The target is snaclec coagulation factor IX/factor X-binding protein subunit B-like, from Percomorphaceae.

Target sequence: MKMQWNLFLLILTGQCFFVMCVDHEDQIILIKEKKTWEEALDYCRENHHDLVSITNQTQQTWVEGKVGTTMTESTGDAGTDTGSIWLGLRYTCTLGIWFWVNGEVLNYDNFTSTPSPDCNSAAAMQKVDPYKWVKNPDDQKFYFICVE

Starting minibinder: SVEEKIKELKDLEEELRKKGKFKNVNILRKIIKNVEKNAKNIDKFSEKEKERFVSDIQFAIDIFKRKLAQ

Predicted structure:
């Protein structure tokens, strides 16, 4: 999927508005290193922008596309993986709510079922169709997705 | 300290209210209420639990600082 080009920045000194020049899929980076949720967050914030936040179906579709392409290219068999992929969505008993790292409260979700409010939990997405979200203890080590 | 972090959250709530960001104010108010409720039991926390409690509050502070800057 590509960003709509309403402004052509090739006329503006060769500079490009980052949002206008970047395909949405190019902003989504699957990191194939297993880390705890907090380690993944730190990695994304140090090396990119943040862990991925998915607040609507359009964003979910973009993430699914990136994961599908990357896993097919890397493994050749995406149907046997039992692991999951960290998203930037967590719950803590301190705060009492599910919270996206971009500051949005949970509204849109793709959970298989309503997650119980267990302390120190985060959401991970399945690596294969149907790419549902599953609650996991945040000390599990999974691949993860950063955004630029 | 926990009391200082709670004060930071409350200061952020007031700044967000001044900027008319009322959805963020409503969310932050609920968080503060839950944090204050849990803080009453902090004497029962292990050192690890206290560290996580403070870290979680700081996570919320950082989120709402970014919201204030937007």
């Amino acid at each position: 999927m590509k960003m709509q080009w309403n402004l052509f920045l090739l006329i503006l000194t060769g500079q490009c508005f980052f949002v206008m020049c970047v395909d949405h899929e190019d902003q989504i980076i699957l990191i194939k290193e297993k880390k705890t949720w907090e380690e993944a967050l730190d990695y994304c914030r140090e090396n990119h922008h943040d862990l991925v936040s998915i607040t609507n179906q359009t964003q979910q579709t973009w993430v699914e596309g990136k994961v599908g392409t990357t896993m097919t290219e890397s493994t050749g068999d995406a149907g046997t993986d039992t692991g999951s992929i960290w998203l930037g969505l967590r719950y803590t008993c301190t705060l009492g709510i599910w919270f996206w790292v971009n500051g949005e409260v949970l509204n849109y979700d793709n959970f298989t079922s309503t997650p119980s409010p267990d302390c120190n939990s985060a959401a991970a997405m399945q690596k294969v169709d149907p790419y549902k979200w599953v609650k996991n203890p945040d000390d599990q080590k999974f691949y993860f997705i950063c955004v630029e | 300290s926990v009391e200082e972090k709670i004060k930071e959250l409350k200061d952020l709530e007031e700044e967000l209210r001044k900027k008319g960001k009322f959805k963020n104010v409503n969310i932050l108010r609920k968080i503060i209420k839950n944090v204050e409720k849990n803080a009453k039991n902090i004497d029962k926390f292990s050192e690890k639990e206290k560290e996580r409690f403070v870290s979680d509050i700081q996570f919320a502070i950082d989120i709402f600082k970014r919201k204030l800057a937007q």

The structures here are computed rather than measured, so every effect on binding is a prediction.

## Variant 1: D56F

We begin with D56F, in the binder's third helix, and it is computed to be strongly unfavorable. The aspartate forms a salt bridge with target R90 and hydrogen bonds to target T92 and T94. With phenylalanine, the binder has no reliable placement. A bulky ring that cannot make those bonds probably suits this polar spot poorly, so the starting design remains our incumbent, the best so far.

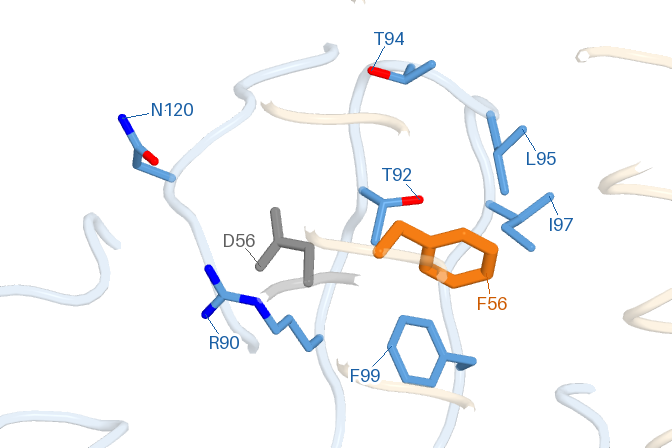
D56F near target R90, T92 and T94, with the old side chain in gray, the new one in orange and target residues in blue. Only one of the repeated predictions is pictured each time, with dashes for its possible hydrogen bonds; the text counts only contacts that most of the models share.

## Variant 2: V35Y

In the second helix, V35Y is also computed to be very unfavorable. Valine rests against target T94, whereas the tyrosine variant cannot be positioned with any certainty. There may simply be too little room for the ring.

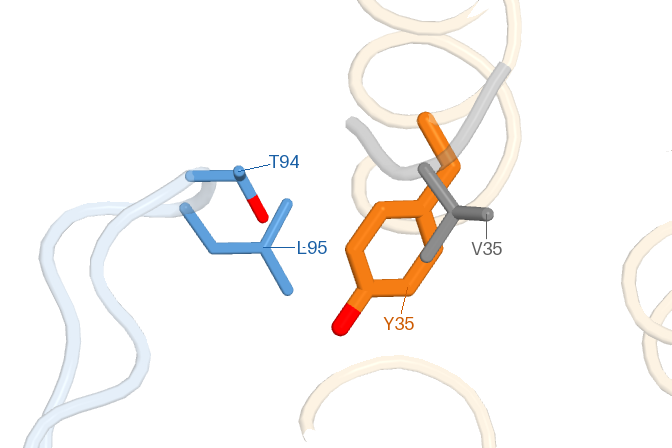
V35Y beside target T94 and L95.

## Variant 3: N38Y

One turn along, N38Y comes out as unfavorable in the computation. Asparagine hydrogen bonds to the backbone of target C93, while tyrosine only leans on that residue. A large, rigid ring may be an awkward fit against this loop.

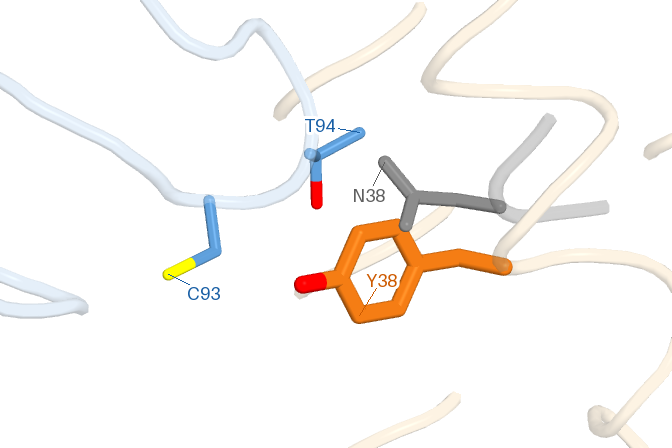
N38Y beside target C93 and T94.

## Variant 4: I31M and I63V

Together, I31M and I63V are computed to be strongly favorable. Methionine keeps the isoleucine's contacts with target I97 and F99 and adds L95, perhaps because its flexible chain can follow this hydrophobic surface. In the third helix, position 63 trades target F99 and G103 for V101.

Elsewhere, binder K23 meets target V105, and binder N24 bonds to the backbone of target G103. Binder D56 loses its salt bridge to target R90 and its hydrogen bond to T92, so the design can evidently do without them. We cannot divide the credit between the mutations, and both enter the new incumbent.

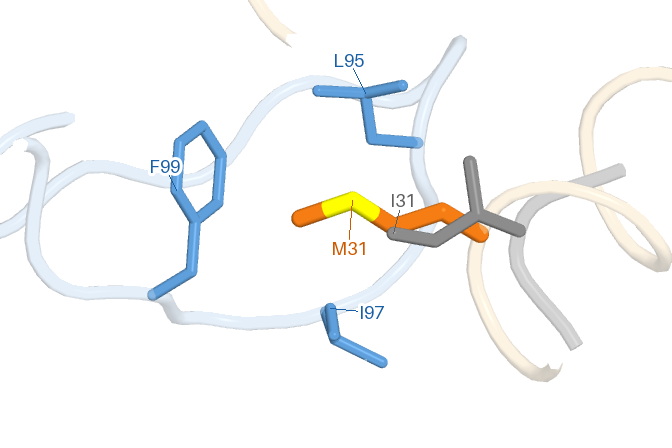
I31M among target L95, I97 and F99.

## Variant 5: I27Q

Next is I27Q, in the second helix, which is computed to be favorable. Isoleucine lies against target V105; glutamine just grazes target I97, F99, G103 and E104. Binder K67 also gains contact with target G103. A polar side chain may suit this edge of the interface, though such light contacts do not really explain the gain. We carry Q27 forward.

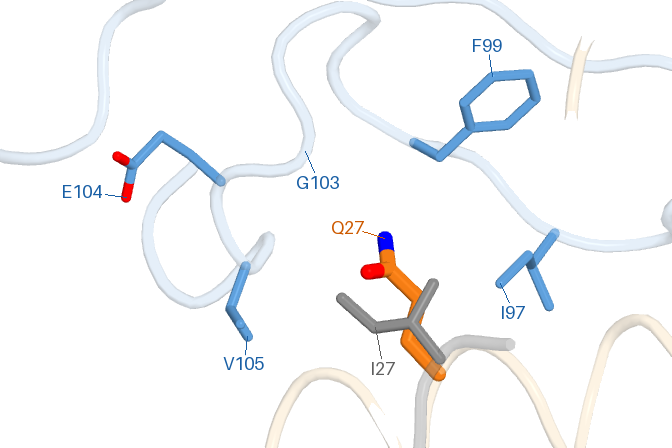
I27Q near target I97, F99, G103, E104 and V105.

## Variant 6: Q27H and D56Q

The computed effect of Q27H with D56Q is highly unfavorable. Histidine settles against target I97, and glutamine 56 keeps the aspartate's contacts, including the hydrogen bond to target T94. But binder R52 no longer rests on target N120, and binder F59 leaves target W37. The third helix may sit less well, though either mutation could be responsible.

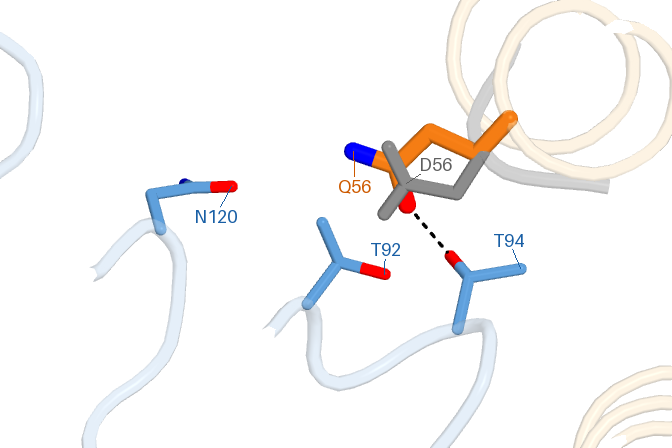
D56Q with target T92, T94 and N120.

## Variant 7: N38K

N38K is computed to be essentially neutral, and the incumbent stays. The hydrogen bond to the backbone of target C93 disappears, and lysine lies along target C93 and T94 instead. So that bond seems replaceable, and the earlier tyrosine may have suffered more from its shape.

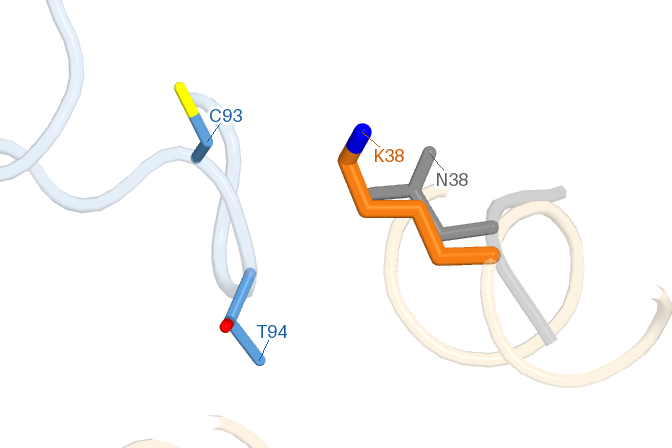
N38K beside target C93 and T94.

## Variant 8: M31F and R52L

Pairing M31F with R52L is computed to be strongly unfavorable. Phenylalanine touches the same target residues as methionine: L95, I97 and F99. In the third helix, leucine gives up the arginine's salt bridge to target D138 and hydrogen bond to N120, and only skims the surface. Those polar losses are a plausible cause, but binder N34 also loses its bond to target C93, and the ring at 31 may contribute.

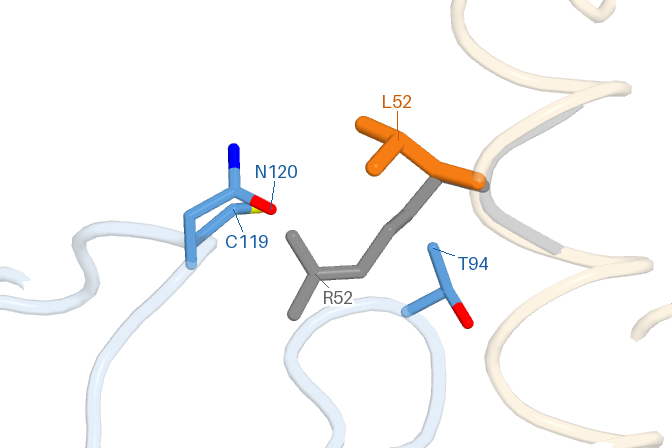
R52L near target T94, C119 and N120, with the old binder superimposed on the new pose.

## Variant 9: N38M and D56S

For N38M with D56S, the computation is again very unfavorable. Methionine swaps the backbone bond for contact with target C93 and T94, much as lysine did. Serine hydrogen bonds to target T92 rather than T94, and binder R52 lets go of target N120. Since lysine was tolerated at 38, suspicion falls on the serine, although it is not tested alone.

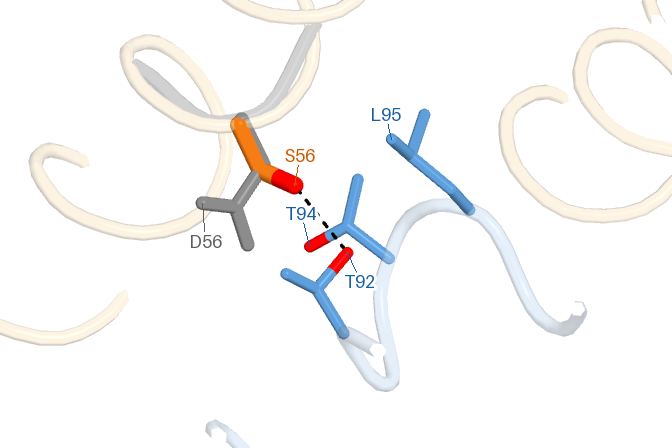
D56S with target T92, T94 and L95.

## Variant 10: V35A and N41D

V35A and N41D together are computed to be heavily unfavorable. Alanine loses the valine's contact with target T94 and merely brushes L95. Position 41, also in the second helix, has no consistent target contact before or after. Binder N34 shifts its backbone bonds from target C93 and T94 to L95. Valine may be the size that holds this loop in register, though we cannot rule out an effect of the added charge.

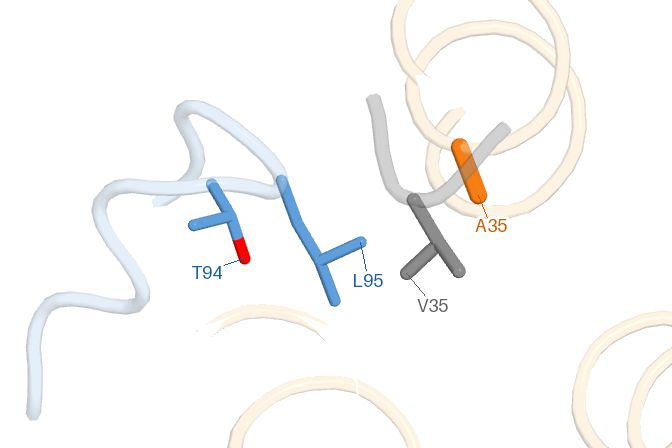
V35A beside target T94 and L95.

## Variant 11: Q27Y

Q27Y proves unfavorable in the computation. Tyrosine makes fuller contact than glutamine, lying against target I97, F99 and L106 and bonding to the backbone of W98. Meanwhile, binder K23 leaves target V105, binder M31 leaves target L95, and binder N34 loses its bond to target C93 while finding other partners. The ring seems to win its contacts by displacing its neighbors.

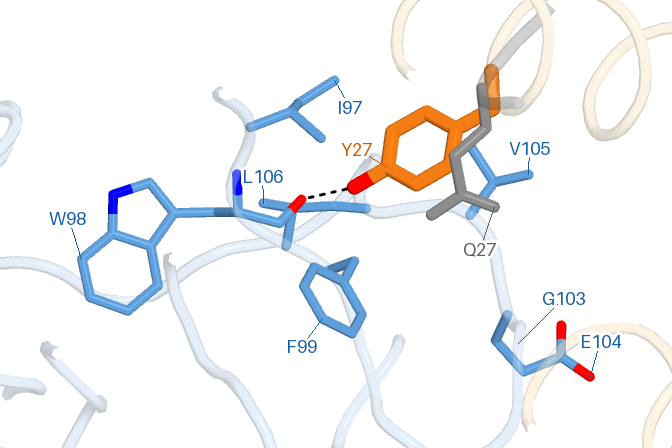
Q27Y among target I97, W98, F99 and L106.

## Variant 12: K30R and K67E

Combining K30R with K67E is computed to be strongly unfavorable. In the second helix, K30 rests on target I97; near the end of the third, K67 touches target G103 and forms a salt bridge with E104. Neither replacement keeps a consistent contact, and binder N24 loses its bond to target G103. Repulsion between the new glutamate and target E104 is a reasonable, though unproven, explanation.

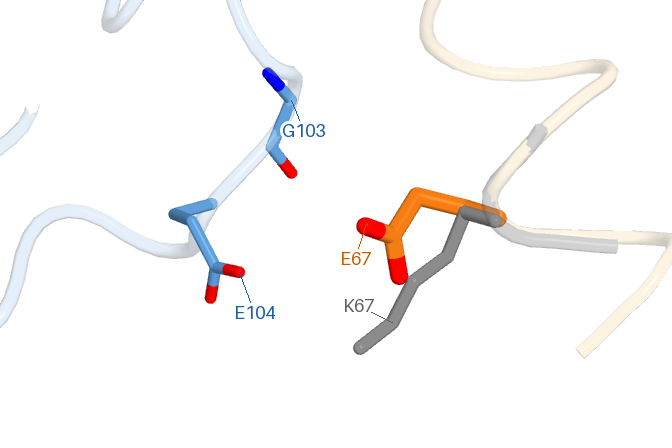
K67E near target G103 and E104, with the old binder superimposed on the new pose.

## Variant 13: Q27M and D56L

Q27M with D56L gives a very unfavorable computed result. The complex has no dependable arrangement, so we cannot read new contacts. Leucine cannot supply the aspartate's hydrogen bond to target T94, which recalls D56F, but methionine's share in the result is unknown.

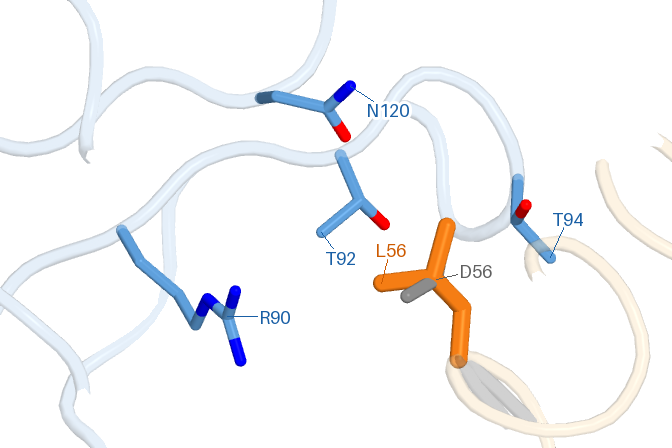
D56L near target R90, T92, T94 and N120, with the variant superimposed on the earlier design's pose.

## Variant 14: D56T and F59Q

In the third helix, D56T with F59Q is computed to be unfavorable. Threonine touches target T92, T94 and L95 but lacks the hydrogen bond to T94. Phenylalanine 59 spans target W37, L41, R90, F99 and V101; of these, glutamine rests only on W37, while hydrogen bonding to E38 and R90. The new bonds apparently do not make up for what is lost at the two positions.

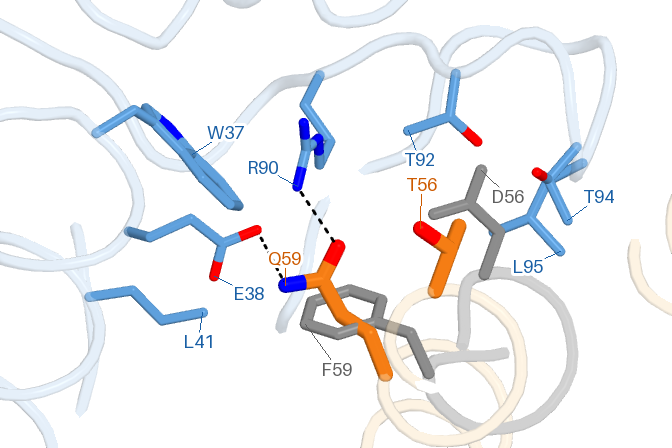
F59Q and D56T with target W37, E38, L41, R90, T92 and T94.

## Variant 15: L16F and F59L

L16F with F59L is computed to be favorable. Position 16, in the first helix, makes no lasting target contact with either residue. Leucine 59 covers less than phenylalanine but keeps target W37 and F99, and binder R52 regains a salt bridge with target E38 that the starting design had. A smaller hydrophobic residue may let the helix seat better, or F16 may act through the binder's fold. Both mutations join the incumbent.

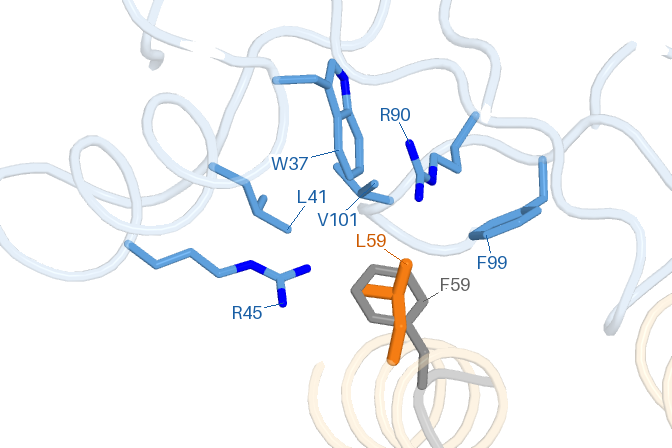
F59L among target W37, L41, R90, F99 and V101.

## Variant 16: K23E and K30R

K23E with K30R makes no appreciable computed difference, so neither is kept. Glutamate 23 still touches target V105, and arginine 30 still touches target I97, suggesting that these second-helix contacts rely on the side chains' hydrocarbon portions. Arginine being tolerated here also points toward K67E as the earlier problem, although the background differs.

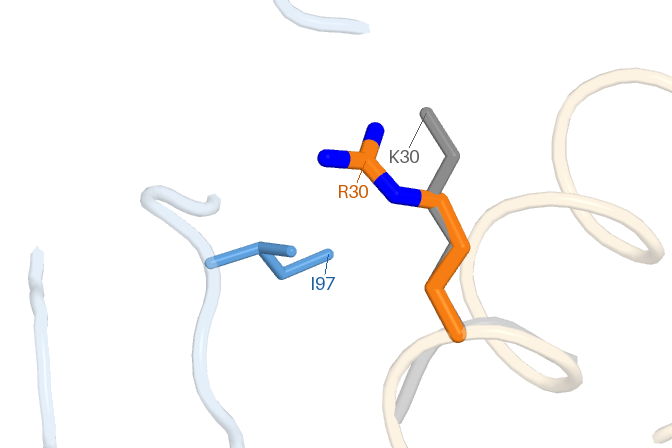
K30R beside target I97.

## What the predictions favor

The best design is variant 15, carrying L16F, I27Q, M31 in place of I31, F59L and I63V. Its predicted binding is much more favorable than that of the starting design, and its interface is modeled with confidence.

Final sequence: SVEEKIKELKDLEEEFRKKGKFKNVNQLRKMIKNVEKNAKNIDKFSEKEKERFVSDIQLAIDVFKRKLAQ

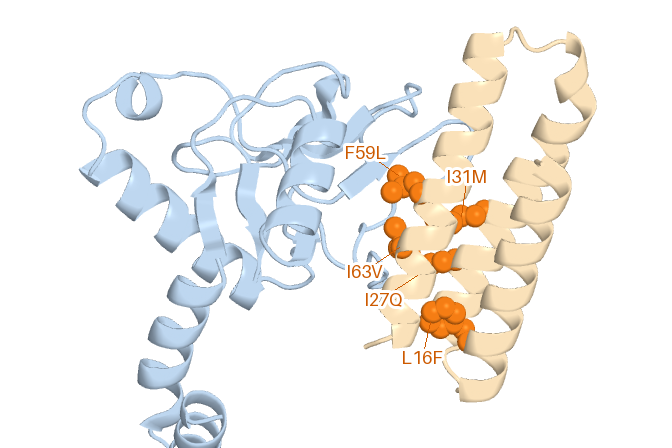
The final complex, with the target in pale blue, the binder in pale orange and the side chains that differ from the start as orange spheres.

The predictions favor moderately sized hydrophobic side chains at the center: binder M31 against target L95, I97 and F99, L59 against W37 and F99, and V63 against V101. Each arrived with a second mutation, so its individual contribution is uncertain.

Along the target's T92 to G96 loop, they favor valine at binder position 35 and aspartate at 56, with binder N34 bonding to the loop backbone. Every variant that replaces V35 or D56 fares worse, though most carry another change. Position 38 accepts asparagine or lysine.

Around the edges, they favor keeping binder R52 positive near target E38 and D138, and binder K67 positive near target E104. Glutamine is the preferred residue among those tried at 27, while 23 and 30 appear to tolerate other long, charged side chains.

What they suggest avoiding is tyrosine at 27, 35 or 38, a hydrophobic residue at 56, and probably an acidic one at 67. Against this target, extra contacts at one position seem to be worth little if they unseat the residues around it.